Designing a minibinder for phosphoribosyl-AMP cyclohydrolase

The target is phosphoribosyl-AMP cyclohydrolase from a Calditrichota bacterium.

Target sequence: MSFLRKKKHGSNGHGARQGSGEFVLDDEHQVVLNSRGLVPVVLQDIISDEVLHLGYMDRWALNSTLEEKTVYYYRRSSGRLEKFGEKKGLEYEVKSIKLDRSRRSILMKVLSRDESTVIESSFIHEIEVLTER

Starting binder: SETEEYIEILEEMIDFVKDNVKDEEDADELIDISEEMIELAKEVDDEEGEEEILRKQRPNLERMKAIFRKNGISLKQKKLHSLLRGLIILIY

Computed backbone of the complex, before any changes:
């Protein structure tokens, strides 16, 4: 039916090996999933450039995120799809996607759908870095 | 229109720069970038061209953010954050 990949997300014949493989993002780009079928994703605030979070997406989370333009993660402890920020009543809109050089990780720039909220980073524990010893 | 809203935000940005950026050369550069973005937006004569012109401004937005950071101005500062959010909604 569709010759171009823009309408067929995650529905290729490679689904039999769900743990690893590639996930097609667009006509020219794909990401490599690890042996558990996951890719690490870094979230960055598109306004402030602050690094907000590091999470993991499986094929299901990737499909949902791209389809809804809202960040979903795979929660390894429960084995379920989870909308990032849901416990705080927040949703994050995806505005930009970049892959690292090896195409094994994703950088997403995101915007809070709630204009009154400044997004808080999950990187909250500061460690002193000693410069000589 | 989106073009009118975009221009209004950039005019407020120019005022913010004049009030908050002490380095005269960097302030002039920020104003020049903002004025270029305004002039390019004014040259749009139909709605189809409007979206394309705004998308082409993404590098200029990134240049502005870098200059603010160079001057120690937080992109989370309430006024600047609001202006940047308004531009990002229209550009992205």
């Amino acid at each position: 039916m569709s010759f171009l990949r823009k309408k067929k997300h995650g529905s290729n014949g490679h689904g039999a090996r769900q743990g690893s493989g590639e996930f097609v993002l667009d006509d020219e780009h794909q990401v490599v999933l690890n042996s558990r079928g996951l890719v690490p994703v870094v979230l960055q605030d598109i306004i402030s450039d602050e690094v907000l979070h590091l999470g993991y997406m499986d094929r299901w989370a990737l499909n949902s995120t791209l389809e809804e333009k809202t960040v979903y993660y795979y929660r390894r402890s429960s084995g379920r799809l989870e909308k990032f920020g849901e416990k705080k009543g927040l949703e994050y809109e995806v505005k930009s996607i970049k892959l690292d050089r090896s195409r094994r990780s994703i950088l997403m720039k995101v915007l809070s759908r709630d204009e009154s909220t400044v997004i808080e980073s999950s990187f909250i524990h500061e460690i002193e870095v000693l410069t000589e010893r | 229109s989106e073009t009118e809203e975009y221009i209004e935000i950039l005019e407020e940005m120019i005022d913010f720069v004049k009030d908050n950026v002490k380095d005269e050369e960097d302030a002039d550069e920020l104003i020049d970038i903002s004025e270029e973005m305004i002039e390019l937006a004014k040259e749009v004569d139909d709605e189809e061209g409007e979206e394309e012109i705004l998308r082409k401004q993404r590098p200029n937005l990134e240049r502005m953010k870098a200059i603010f950071r160079k001057n120690g101005i937080s992109l989370k500062q309430k006024k600047l954050h609001s202006l940047l959010r308004g531009l990002i909604i229209l550009i992205y």

All structures and binding outcomes here are computer predictions, not measurements.

The binder's Arg85, in helix 4, rests against target Ile47, Leu111 and Glu115 and hydrogen-bonds to the Ser112 backbone. Is the Arg85→Asp mutant a stronger or weaker binder than the starting design?

Result: Weaker, as predicted. Only the Ile47 contact remains, probably because aspartate is short and faces acidic surroundings. The start remains the working design.

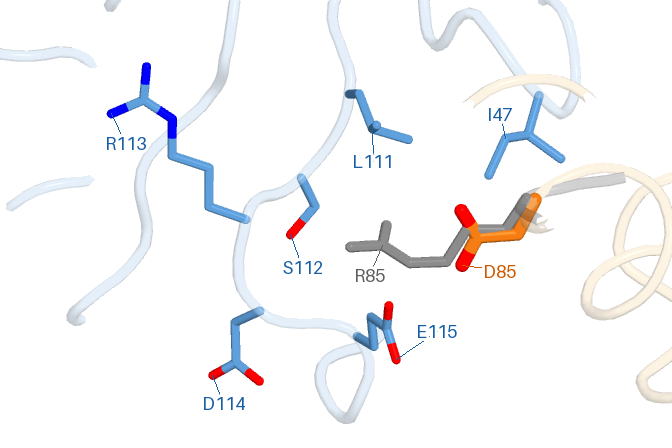
Arg85→Asp near target Ile47, Leu111 and Glu115, with the old side chain gray, the new one orange and target residues blue. Each close-up shows one of several predicted models, with close polar atoms joined by dashes; a bond that most other predictions lack is treated as absent in the text.

In the binder's loop, Leu75 touches target Ser48, while Lys76 touches Ser48 and Val118 and forms a salt bridge with Glu50. Would Leu75→Ala with Lys76→Ile disrupt binding?

Result: No, predicted binding looks undisturbed. Ala75 meets target Ile47 and Ser48, and Ile76 finds Ile119, perhaps offsetting the lost salt bridge. Neither mutation is kept.

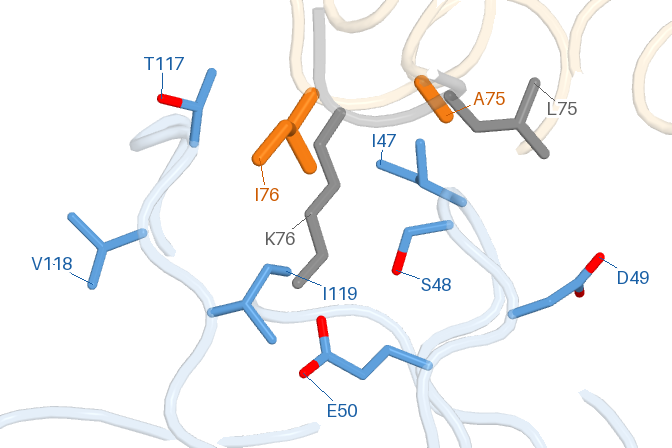
Leu75→Ala and Lys76→Ile beside target Ser48, Glu50 and Ile119.

Binder Glu62, in helix 3, sits near the like-charged target Asp49, and the terminal Tyr92 lies against target Ile46 and Lys95. Do Glu62→Gln, Leu75→Trp, Arg85→Met and Tyr92→Phe improve binding, or are they a liability?

Result: A serious predicted liability. No reliable complex emerges, and the blame cannot be divided among the four.

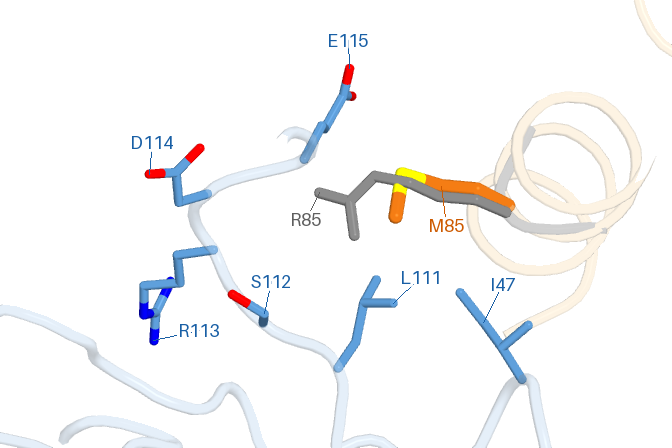
Arg85→Met near target Leu111, Ser112 and Glu115.

Binder Arg69, in helix 3, forms a salt bridge with target Asp49, and Ile88, in helix 4, covers target Ile46 and Ile47. Does binding survive Arg69→Gln, Leu75→Glu, Lys76→Leu and Ile88→Asn intact?

Result: No, it is predicted to weaken sharply, with no dependable pose. Removing two salt bridges and making a hydrophobic contact polar could each contribute.

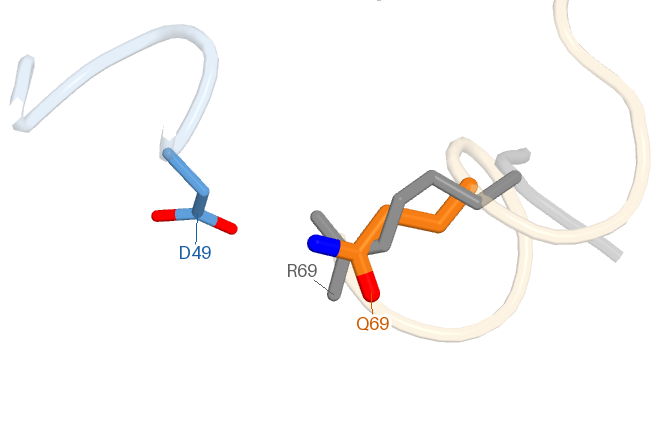
Arg69→Gln beside target Asp49, overlaid on the earlier design's pose.

Consider Leu75→Asp and Tyr92→Gln, replacing the side chains on target Ser48 and on Ile46 and Lys95. Is this a better, worse or equivalent binder?

Result: A far worse binder in the model, which cannot place it confidently. Aspartate may be unwelcome near target Asp49, though the lost tyrosine could also matter.

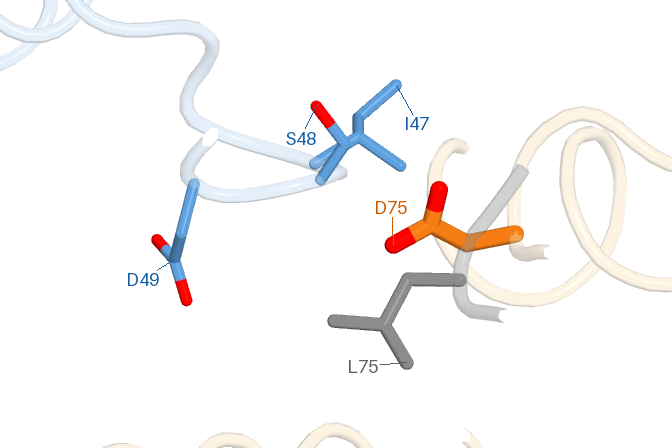
Leu75→Asp beside target Ile47, Ser48 and Asp49.

The next mutant combines Glu62→Arg, Leu75→Ile and Tyr92→Gln with Gln77→Asp, at a binder loop position with no lasting target contact. What is the expected outcome?

Result: Probably diminished binding. Ile75 touches target Ile47 and Ser48, but Arg62 and Asp77 find no steady partner, and Gln92 holds Ile46 without Lys95. That reduced coverage is one plausible cause.

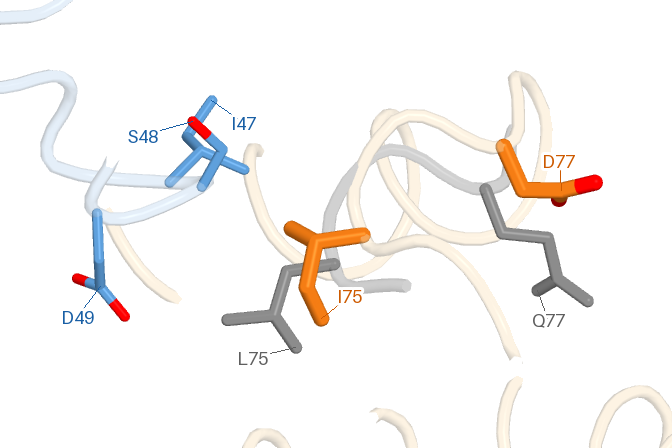
Leu75→Ile and Gln77→Asp near target Ile47, Ser48 and Asp49.

Is a mutant with Glu62→Met, near target Asp49, and Ile88→Val, over target Ile46 and Ile47, stronger or weaker than the working design?

Result: Neither; it is predicted to be about on par. Met62 makes no steady contact, and Val88 trades Ile47 for Leu111, apparently an even hydrophobic exchange. The working design stands.

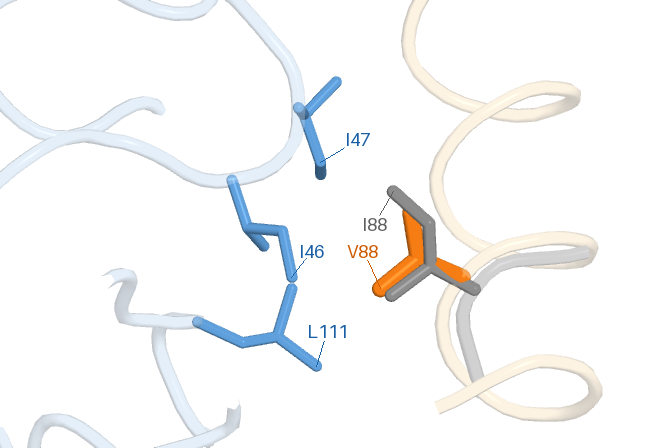
Ile88→Val among target Ile46, Ile47 and Leu111.

Would Lys76→Ala and Tyr92→Met disrupt binding, replacing the partners of target Glu50 and of Ile46 and Lys95?

Result: Yes, modelled binding suffers. Met92 touches Ile46 and makes a backbone hydrogen bond to Lys95, but Ala76 only grazes the target, and binder Arg85 leaves Leu111. Losing the salt bridge with little packing in return may explain it.

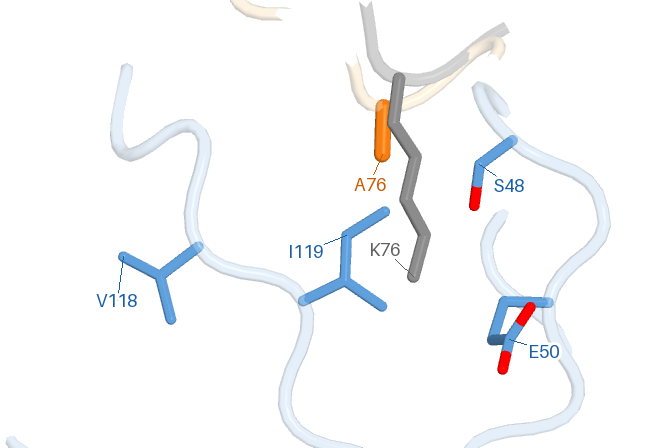
Lys76→Ala near target Ser48, Glu50, Val118 and Ile119.

Binder His81, in helix 4, sits against target Ile47 and Val118. Do Leu75→His, His81→Glu, Arg85→Phe and Tyr92→Trp help, or are they a liability?

Result: A major predicted liability, with no credible docking. Glutamate on a hydrophobic patch is one suspect, but no mutation is tested alone.

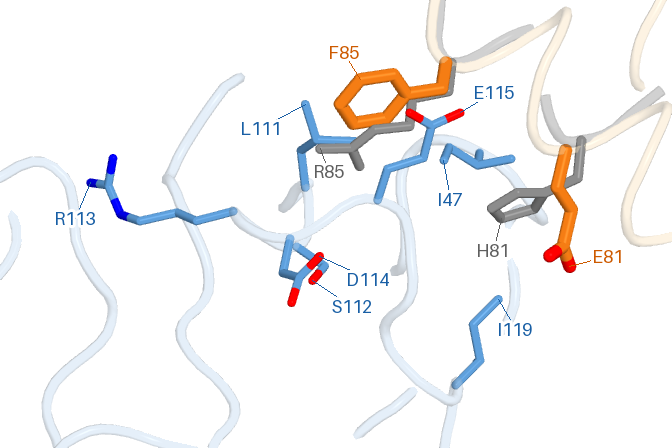
Arg85→Phe and His81→Glu near target Ile47, Leu111 and Glu115.

Binder Gln57, in helix 3, has no steady target contact, while Lys76 pairs with target Glu50. Does binding survive Gln57→Met and Lys76→Met intact?

Result: Yes, and it is predicted to improve. Met76 spreads across target Ile47, Ser48, Thr117 and Ile119, and binder Lys65 and Arg69 gain hydrogen bonds to the Ile47 and Ser48 backbones. Broader packing may outweigh the salt bridge, though Met57, still without a partner, could help indirectly. Both enter the working design.

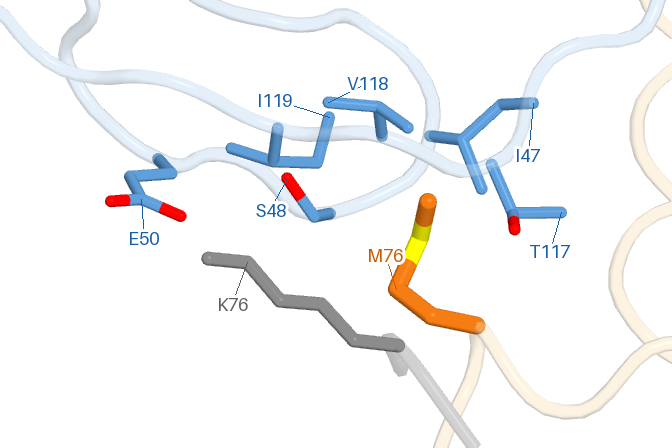
Lys76→Met among target Ile47, Ser48, Thr117 and Ile119.

Binder Leu75 now touches target Ile47, as do Met76 and Ile88, while Arg85 bonds to the backbone of Ser112, Arg113 and Asp114. Is Leu75→Asp with Met76→Ala, Arg85→Lys and Ile88→Leu better, worse or equivalent?

Result: Much worse by prediction, with no trustworthy pose. Asp75 and Ala76 have each appeared in a weaker mutant, but neither is isolated.

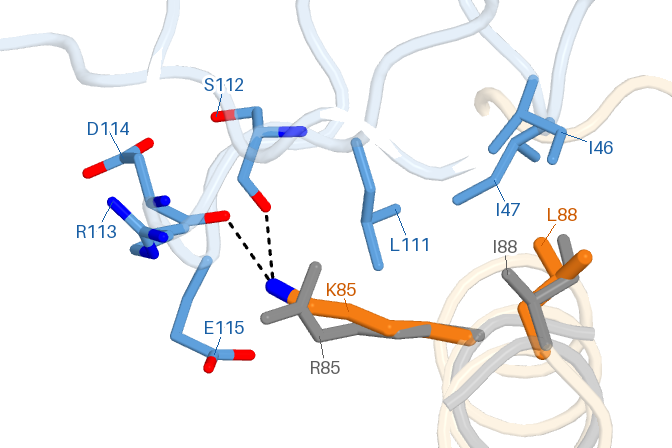
Arg85→Lys and Ile88→Leu near target Ile46, Ile47, Leu111 and Ser112.

Binder Tyr92 still spans target Ile46 and Lys95. What is the expected outcome of Tyr92→Leu alone?

Result: Probably diminished binding. Leucine keeps Lys95 but loses Ile46, suggesting that tyrosine's size and shape suit bridging the two.

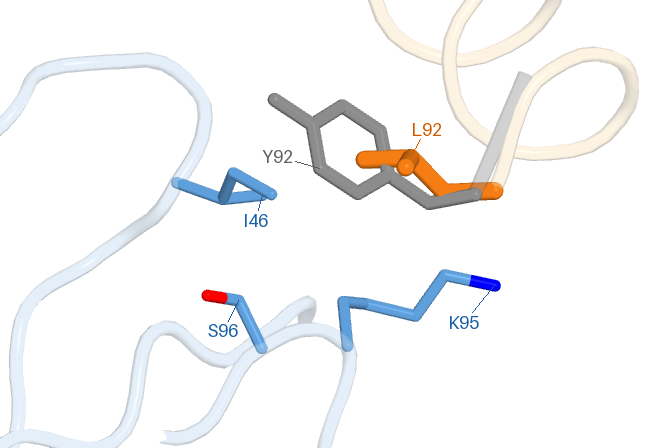
Tyr92→Leu beside target Ile46, Lys95 and Ser96.

Binder His81 now contacts target Ile47 and Thr117, and Arg85 reaches Leu111 through Glu115. Does His81→Tyr with Arg85→His make a stronger or weaker binder?

Result: Weaker in the model. Tyr81 adds target Glu115 and a hydrogen bond to the Ser116 backbone, while His85 gains Ile47 but gives up Glu115 and the Arg113 bond. The contacts do not clearly explain the decline.

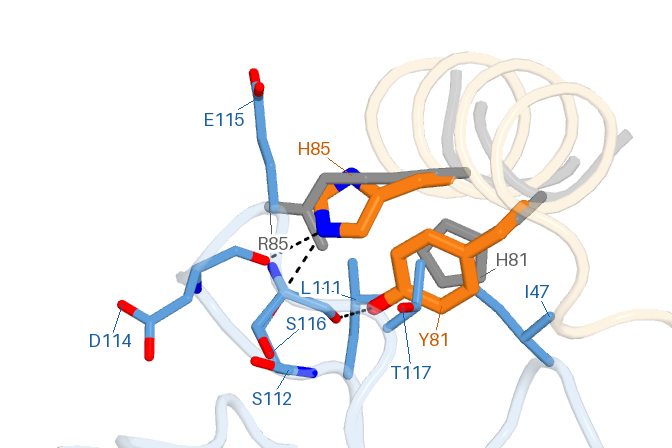
His81→Tyr and Arg85→His near target Ile47, Ser112 and Ser116.

Binder Glu24, in helix 2, has no lasting contact with the target. Would Glu24→Lys disrupt binding?

Result: No, it enhances predicted binding and joins the working design. Lys24 finds no partner either, so contacts offer no explanation; an effect on the binder's overall charge or fold is possible.

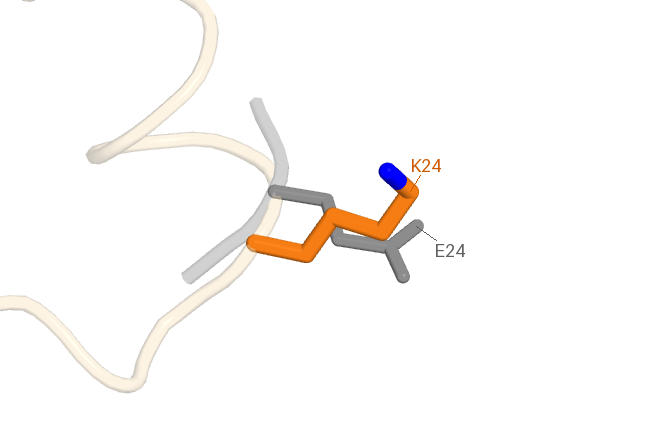
Glu24→Lys, with no target residue close enough to draw.

Binder Lys65, in helix 3, bonds to the backbone of target Ile46 and Ile47 and pairs with Asp49. Do Lys65→Met and Tyr92→His, the latter over Ile46 and Lys95, improve binding or harm it?

Result: They are a severe predicted liability, leaving the pose unresolved. Methionine cannot make lysine's polar bonds, though His92 may share the blame.

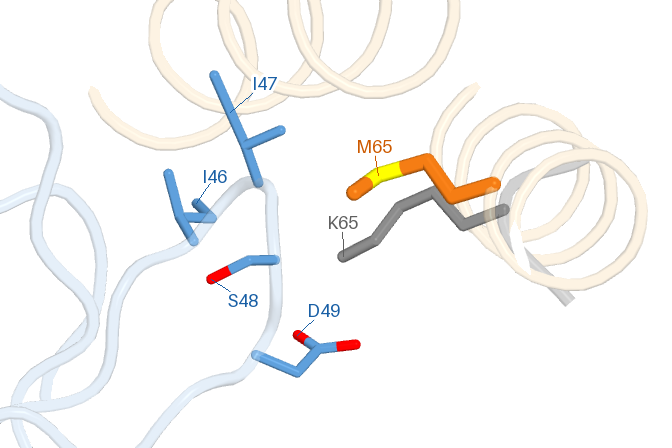
Lys65→Met near target Ile46, Ile47 and Asp49, overlaid on the earlier design's pose.

Does binding survive Lys65→Ile, beside target Asp49, and His81→Leu, against target Ile47 and Thr117?

Result: No, it is predicted to weaken greatly. Leu81 keeps both contacts, whereas Ile65 merely brushes Ile47. The missing lysine bonds are the likelier cause.

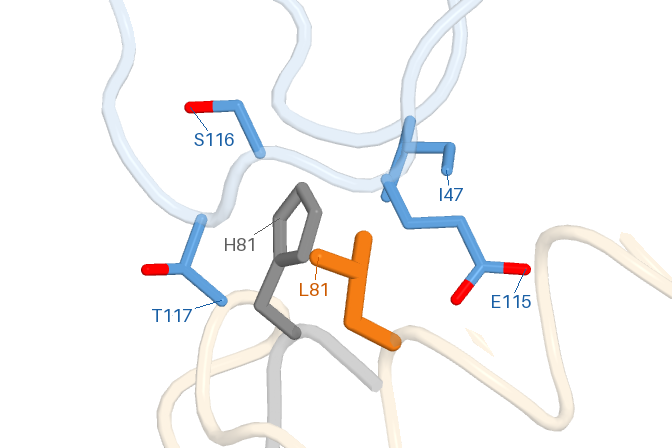
His81→Leu near target Ile47 and Thr117.

Binder Met76 lies on target Ser48, Thr117 and Ile119, Arg85 bonds to the Ser112–Asp114 backbone, Ile88 covers Ile46 and Ile47, and Ile89, in helix 4, grazes Leu111. Is Met76→Lys with Arg85→Tyr, Ile88→Val and Ile89→Glu better, worse or equivalent?

Result: A better predicted binder, and all four are kept. Lys76 regains target Glu50, Val88 meets Ile46 and Leu111, and binder Ser82 gains a hydrogen bond to Glu115. Tyr85 packs against Ile47, Leu111 and Glu115 while retaining the Ser112 bond, so reach and hydrogen bonding may matter more here than charge. Glu89 sits near the like-charged target Glu93, and no single mutation can take the credit.

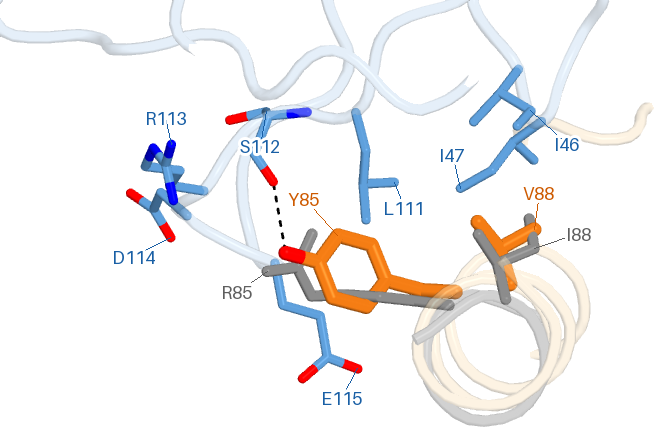
Arg85→Tyr and Ile88→Val near target Ile46, Ile47, Leu111 and Ser112.

This mutant is the best overall, predicted to bind far better than the start with a confidently modelled interface. It carries Glu24→Lys, Gln57→Met, Arg85→Tyr, Ile88→Val and Ile89→Glu, with position 76 back to lysine.

Final binder: SETEEYIEILEEMIDFVKDNVKDKEDADELIDISEEMIELAKEVDDEEGEEEILRKMRPNLERMKAIFRKNGISLKQKKLHSLLYGLVELIY

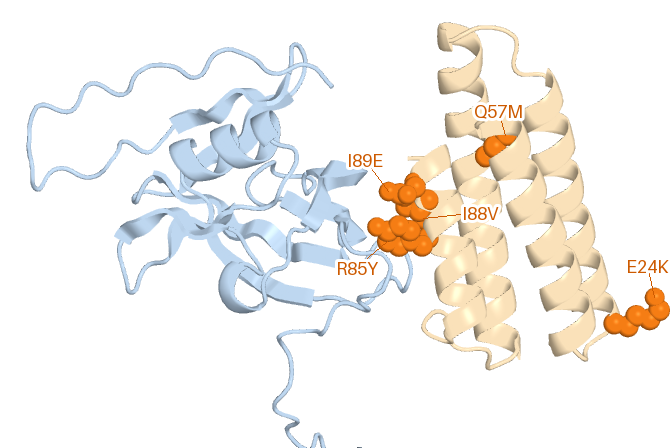
The final complex, with the target pale blue, the binder pale orange and side chains that differ from the start as orange spheres.

The predictions favor a binder that grips the target's Ile46–Glu50 loop in two ways. Positive side chains, the binder's Lys65 and Arg69, pair with target Asp49 and bond to the nearby backbone. Binder His81, Leu84, Tyr85 and a branched hydrophobic residue at 88 cover target Ile46, Ile47 and Leu111. Binder position 85 suits a long hydrogen bonder, tyrosine or arginine, while 76 accepts either lysine for target Glu50 or a sizeable hydrophobic side chain for Ile119.

They also favor keeping binder Tyr92 across target Ile46 and Lys95, since every mutant replacing it fares worse. Aspartate at binder 85 and hydrophobic replacements for Lys65 look best avoided. So do acidic or aromatic residues at 75, alanine at 76 and polar residues at 88, though these appear only in combination with other mutations.